Designing a minibinder against Mycoredoxin 1

The binder covers a patch of Mycoredoxin 1, from Actinomycetes, where a helix meets neighboring loops and aromatic side chains lie among charged and polar ones. The binder itself is a helical protein of 69 residues. All structures and effects on binding described here are computed predictions, not laboratory measurements.

Target sequence: MSNEQHVTIYAADWCPFCQRLRKALDRTETPYALVDVEADEQASEWVKSVNNGDRIVPTVKYSDGTTATNPAASEVRRKLEELQG

Starting binder sequence: SLEELKRRIREMPPDRQINIAMFFLQEGELPPELAELFEGGTEEDREELRRFFREILAERAAEKAAEAR

Structure prediction before any mutation:
């Protein structure tokens, strides 16, 4: 019932920029799901499809179907507030 | 060193090279393990690194153009 997932972060272990984003979101207790593109071929292909054929991480997918490539944590929080109503 | 950094990047899969290039040109930062190899780099070294990353992106753009023919 609670905790509808509005934010999904596609990330990789080798990407410290992914960790920077997650750390900032964790600090403000911003909820998100995490997908490891190295462990999920379908996720890897999806990330390429929204980035002109390049696997760019972090890439965020929102529950309304929109995406953001390497967004600032403040951008993610603002979008989440919109999605939560 | 700068030459060590360039070599390490070129040894990576092409998608990872592109990711690192885009983030450096946009953010001015490197992943930590690569940043250690660039520690103490001068502004001249930083400019050469920008040129190196632009070359990587240019190579990818050329690959895409060839695929579209």
């Amino acid at each position: 019932m609670s905790n509808e997932q509005h934010v999904t972060i596609y990330a990789a272990d080798w990407c410290p920029f992914c960790q920077r984003l997650r750390k900032a979101l964790d600090r403000t207790e911003t909820p998100y799901a995490l997908v490891d593109v190295e462990a999920d071929e379908q996720a890897s292909e999806w990330v390429k499809s929204v980035n002109n054929g390049d696997r760019i991480v972090p890439t965020v997918k929102y529950s309304d179907g929109t995406t953001a490539t390497n967004p600032a944590a403040s951008e993610v929080r603002r979008k989440l507030e919109e999605l939560q109503g | 060193s700068l030459e060590e950094l360039k070599r390490r990047i070129r040894e990576m899969p092409p998608d990872r090279q592109i990711n690192i290039a885009m983030f450096f040109l946009q953010e001015g930062e490197l992943p930590p393990e690569l940043a250690e190899l660039f520690e103490g780099g001068t502004e001249e070294d930083r400019e050469e690194l920008r040129r190196f990353f632009r070359e990587i992106l240019a190579e990818r753009a050329a690959e895409k153009a060839a695929e579209a023919r």

Each mutant carries substitutions in the binder and is compared with the baseline, the best design up to that point.

Mutant 1. E29R reverses the charge of a loop glutamate that touches target Phe17 and forms a salt bridge with target Arg20, while E33D shortens a residue with no lasting contact. Predicted affinity is essentially unchanged, and the starting design remains the baseline. Neither new residue engages the target, suggesting that this salt bridge is dispensable.

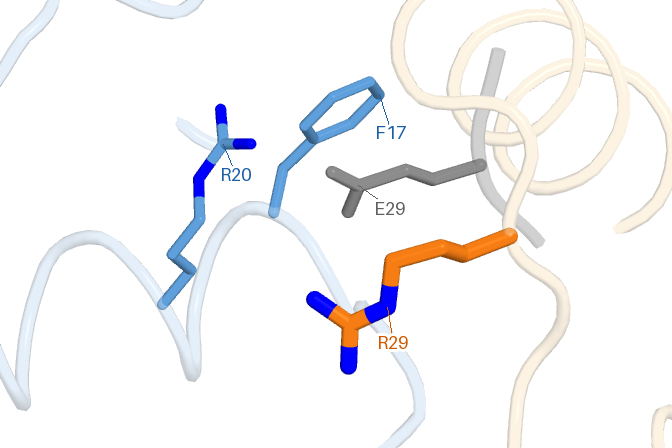
E29R beside target Phe17 and Arg20, with the old side chain in gray, the new one in orange and target residues in blue. Each close-up shows one of several predicted models, with close polar atoms joined by dashes; a bond that most other predictions lack is treated as absent in the text.

Mutant 2. E29Q neutralizes the same glutamate, and R60K replaces a helix 4 arginine that pairs with target Asp54 and hydrogen-bonds to the backbone of target Gly53. Predicted affinity falls. The mutant cannot be placed reliably on the target. Lysine may be a poor substitute for arginine's branched hydrogen-bonding group, though the two substitutions cannot be separated.

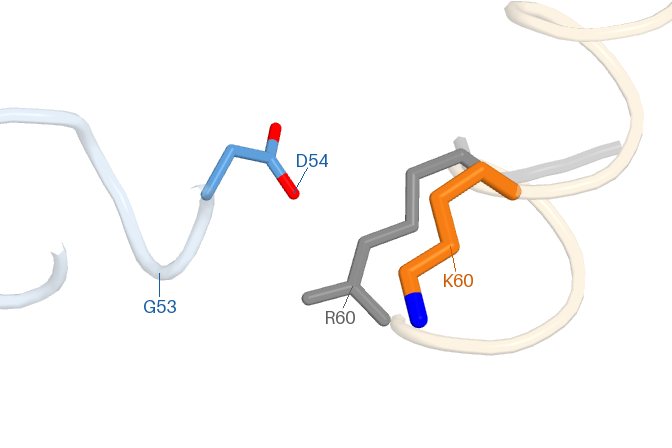
R60K, overlaid on the baseline's pose, near target Gly53 and Asp54.

Mutant 3. In helix 2, F23R replaces a ring lying against target Phe17, Val57, Pro58 and Asn70, and E27W replaces a glutamate that grazes target Arg20 and Asn70. The pair is expected to reduce affinity greatly. No dependable bound arrangement emerges. A charge in a mostly nonpolar patch could be responsible, as could tryptophan's bulk.

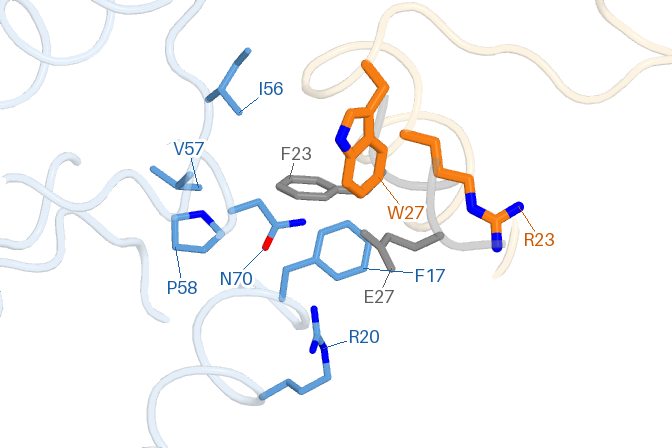
F23R and E27W with target Phe17, Arg20, Ile56, Val57, Pro58 and Asn70.

Mutant 4. M22W enlarges a side chain resting on target Ile56, and P32N replaces a proline touching target Pro16. Predicted affinity holds steady, so neither is kept. Binder Trp22 still meets Ile56, while Asn32 loses the proline's contact. Either both changes matter little or they offset each other.

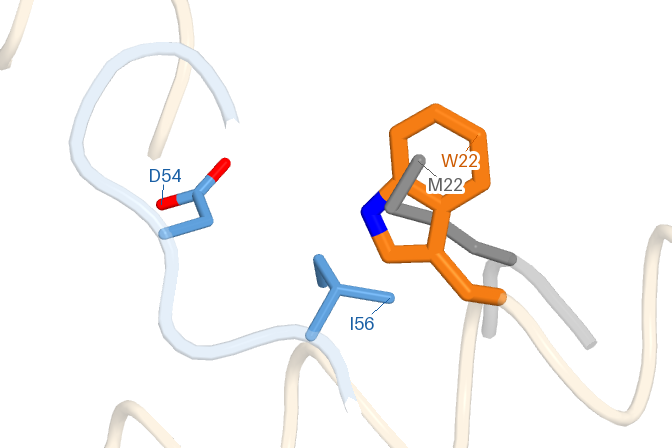
M22W near target Asp54 and Ile56.

Mutant 5. T42S removes a methyl group from a loop residue with no persistent target contact. Predicted affinity stays about level, and the baseline stands. Serine makes no contact either, which probably explains the indifference.

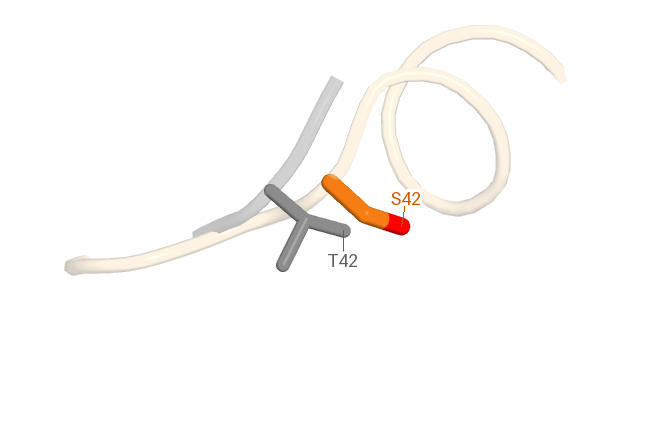
T42S, with no target residue near enough to draw.

Mutant 6. E29A removes the glutamate that meets target Phe17 and Arg20. K64S shortens a lysine that pairs with target Asp54 and hydrogen-bonds to the backbone of target Asn52. Together they are predicted to diminish binding. The bound position becomes uncertain. Since mutant 1 tolerates losing Glu29, the missing lysine is the likelier cause, although it is not tested alone.

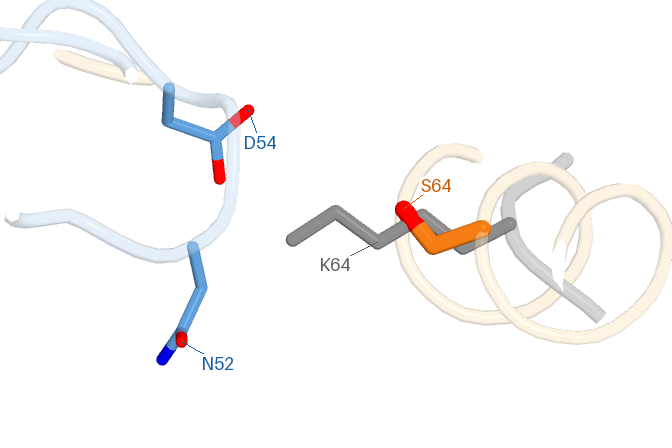
K64S, overlaid on the baseline's pose, near target Asn52 and Asp54.

Mutant 7. I20Y in helix 2 is combined with T42S, and neither original residue has a stable target contact. Predicted affinity rises, and both substitutions enter the baseline. Binder Tyr20 lies against target Trp14 and Pro16 and hydrogen-bonds to the Trp14 backbone. Because T42S alone is neutral, the gain probably comes from tyrosine, which offers both a ring for packing and a hydroxyl for bonding.

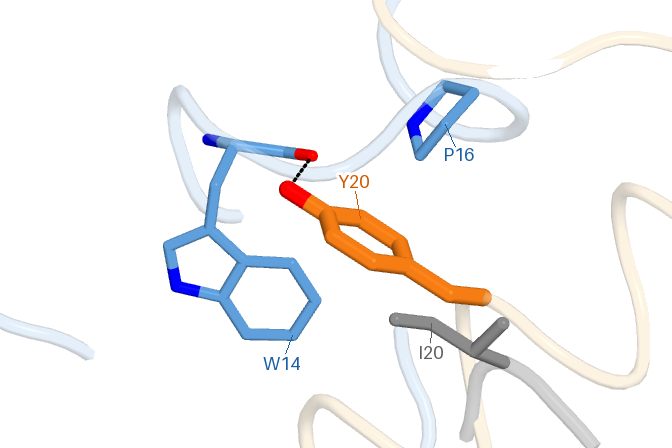
I20Y beside target Trp14 and Pro16.

Mutant 8. Y20S removes that tyrosine, while F23W enlarges a ring now touching target Pro16, Phe17 and Arg20. Predicted affinity hardly moves, and neither is adopted. Binder Ser20 loses the tyrosine's contacts, but Trp23 spreads across target Trp14, Cys15, Pro16 and Phe17 and bonds to the target's Val57 backbone. Other contacts also shift, with binder Glu27 losing a salt bridge to target Arg20, so gains and losses plausibly cancel.

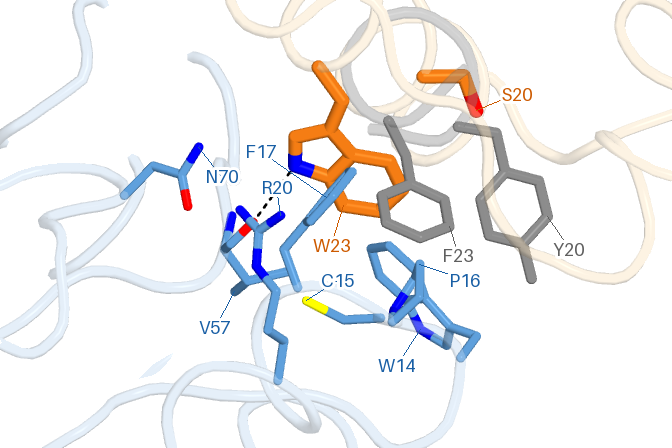
F23W and Y20S with target Trp14, Cys15, Pro16, Phe17, Arg20, Val57 and Asn70.

Mutant 9. F23Y adds a hydroxyl to the same ring beside target Pro16, Phe17 and Arg20. No appreciable change in affinity is expected, so Phe23 stays. Binder Tyr23 keeps the first two contacts and hydrogen-bonds to the target's Val57 backbone. This and other gains may be offset as binder Tyr20 leaves target Pro16 and binder Glu27 leaves target Arg20.

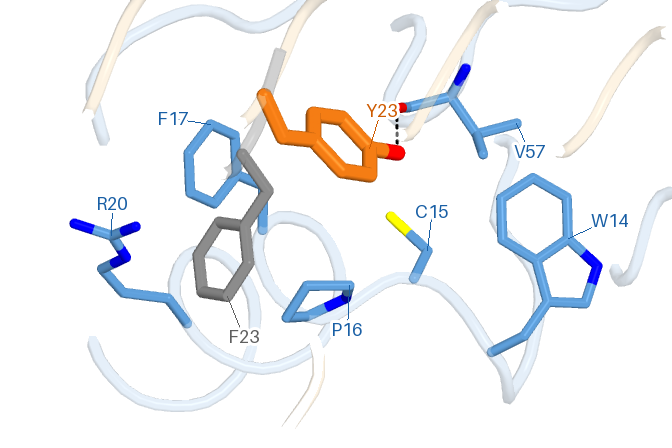
F23Y with target Trp14, Cys15, Pro16, Phe17, Arg20 and Val57.

Mutant 10. E11S replaces a helix 1 glutamate that does not engage the target, and I18L reshapes a helix 2 residue that only brushes target Asp54. Predicted affinity increases sharply, and both are carried forward. Neither new residue holds a target contact, although binder Met22 now meets target Phe17. The contacts do not explain so large a gain, and neither substitution can be credited alone.

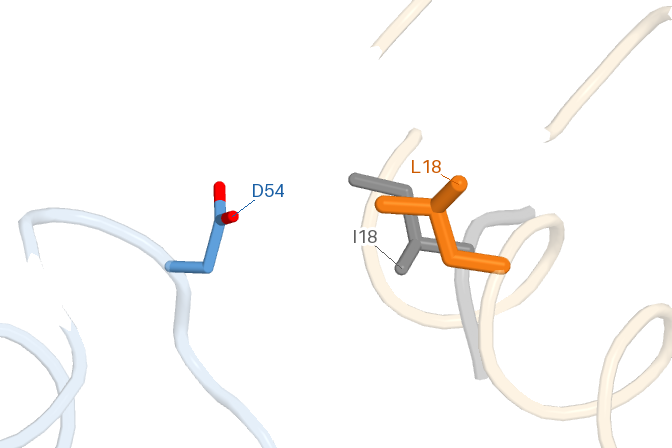
I18L near target Asp54.

Mutant 11. R16Y replaces an arginine lying on target Trp14, and K64N replaces the lysine that touches target Asn52 and pairs with Asp54. Predicted affinity falls steeply. Binder Tyr16 both touches and hydrogen-bonds to Trp14, but Asn64 scarcely reaches the lysine's partners. The lost salt bridge may contribute, as may losing a cation beside the tryptophan ring.

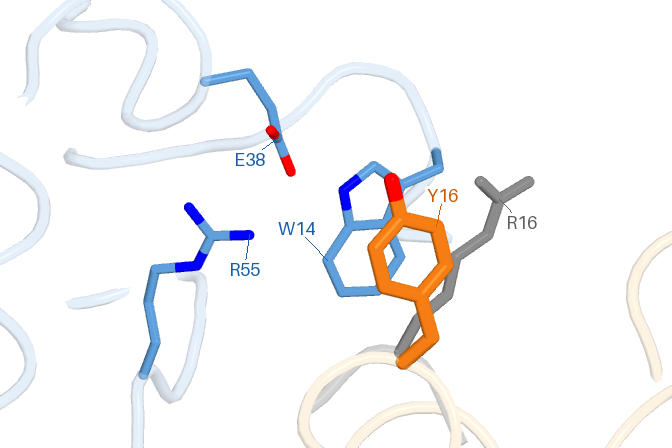
R16Y with target Trp14, Glu38 and Arg55.

Mutant 12. R16K changes the arginine on target Trp14, and R60Y changes the one paired with target Asp54. This mutant is expected to reduce affinity. Binder Lys16 stays on Trp14 and Tyr60 hydrogen-bonds to Asp54, while binder Asp15 loses its packing against target Arg55. A neutral hydrogen bond may not repay a lost salt bridge, though either substitution could be responsible.

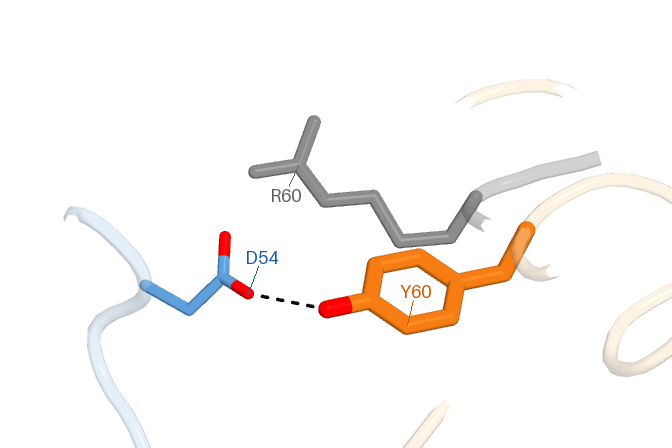
R60Y beside target Asp54.

Mutant 13. R16E reverses the charge beside target Trp14, and R60G removes a side chain paired with target Asp54. Predicted affinity decreases greatly. There is no trustworthy complex to inspect, but glutamate is generally a poor partner for an aromatic face, and glycine both forfeits the salt bridge and may loosen helix 4.

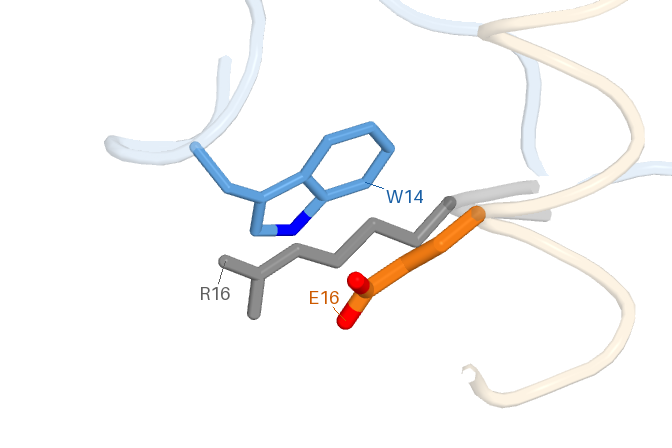
R16E beside target Trp14.

Mutant 14. D15K reverses an aspartate that pairs with target Arg55 but also sits near the negative target Glu38. N19M replaces an asparagine that touches target Trp14 and bonds to the target's Val57 backbone. The combination is predicted to diminish binding severely. The binder's placement is unresolved. Lysine may repel Arg55, and methionine's side chain cannot reproduce an amide's hydrogen bonds.

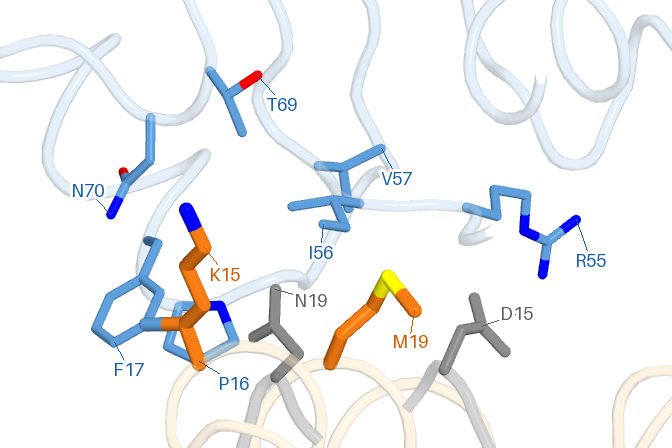
N19M and D15K with target Pro16, Phe17, Arg55, Ile56, Val57, Thr69 and Asn70.

Mutant 15. F23M replaces the ring on target Pro16 and Phe17, and R60G again removes a partner of target Asp54. Predicted affinity falls far below the baseline. No reliable binding mode is found. Flexible methionine may pack less well, but both mutants containing R60G fare badly, so its share is unclear.

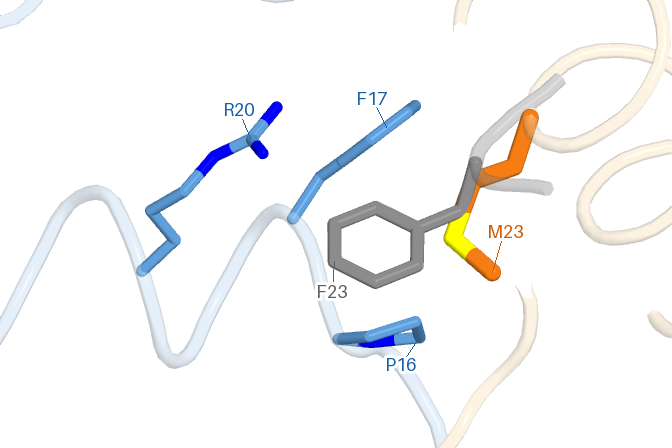
F23M with target Pro16, Phe17 and Arg20.

Mutant 16. M22R puts a positive charge in place of the methionine touching target Phe17. It is expected to enhance affinity and joins the baseline. Binder Arg22 touches the same ring, so the gain may reflect a cation–π interaction, the attraction between a positive group and an aromatic face.

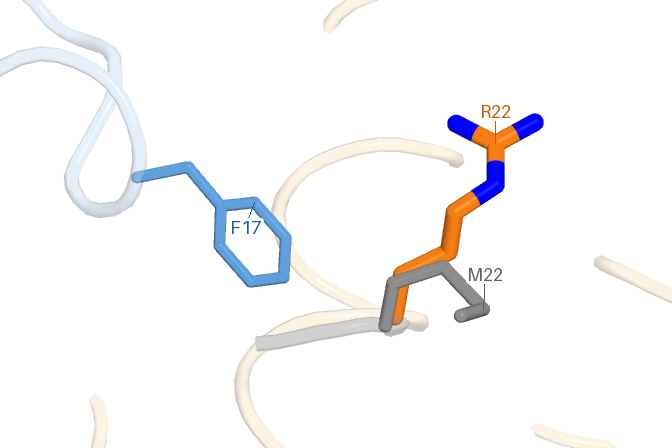
M22R beside target Phe17.

Mutant 17. R22F exchanges that arginine on target Phe17 for a neutral ring. Predicted affinity decreases sharply, so Arg22 stays. Binder Phe22 only skims target Phe17 and Ile56. Binder Asp15 also loses contact with target Trp14, although binder Asn19 gains a bond to the target's Arg55 backbone. With tryptophan also bringing no gain in mutant 4, this position seems to reward flexible reach and charge over aromatic bulk.

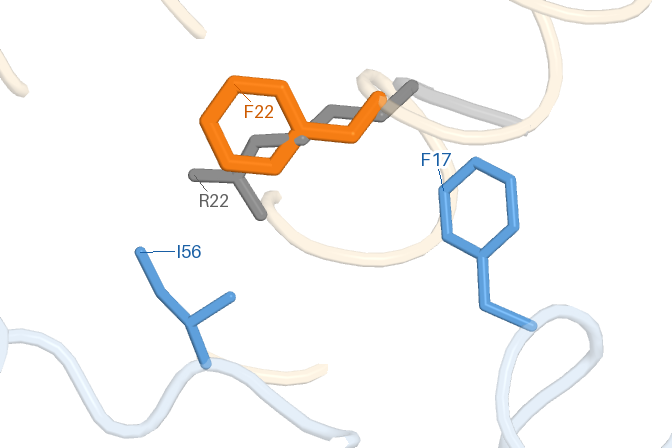
R22F near target Phe17 and Ile56.

The best design overall is mutant 16, carrying E11S, I18L, I20Y, M22R and T42S. Its predicted affinity is far above that of the starting design, and its interface is modelled with confidence.

Final binder sequence: SLEELKRRIRSMPPDRQLNYARFFLQEGELPPELAELFEGGSEEDREELRRFFREILAERAAEKAAEAR

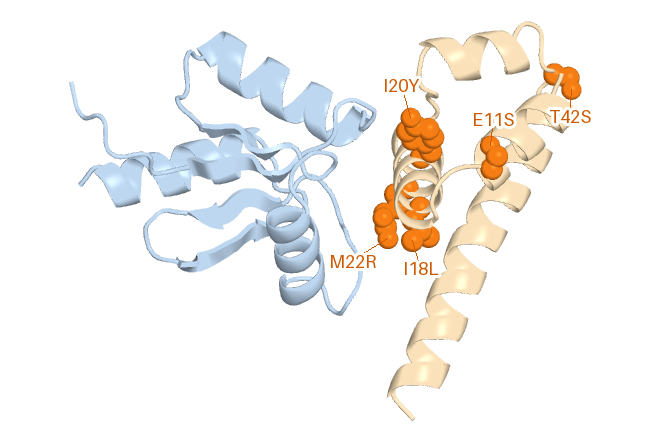
The whole final complex, with the target in pale blue, the binder in pale orange and side chains that differ from the start as orange spheres.

The predictions favor a binder whose helix 2 covers target Trp14, Pro16 and Phe17. On the binder, this means arginines at 16 and 22 against the two aromatic rings, tyrosine at 20 for packing and a backbone hydrogen bond, and an aromatic residue at 23. Binder Asn19 bonds to the target's Val57 backbone, and binder Gln26 adds contact with target Phe17. Around this center, complementary charges are favored: binder Asp15 and Glu27 meet target Arg55 and Arg20, respectively, while binder Arg60 and Lys64 share target Asp54. Binder Ser11 and Leu18 are worth keeping together, although their benefit is unexplained.

The clearest thing to avoid is phenylalanine at binder position 22. The predictions also disfavor replacing Arg60 or Lys64, removing the ring at 23 or the positive charge at 16, and changing Asp15 and Asn19 together, though each of these warnings rests on paired substitutions.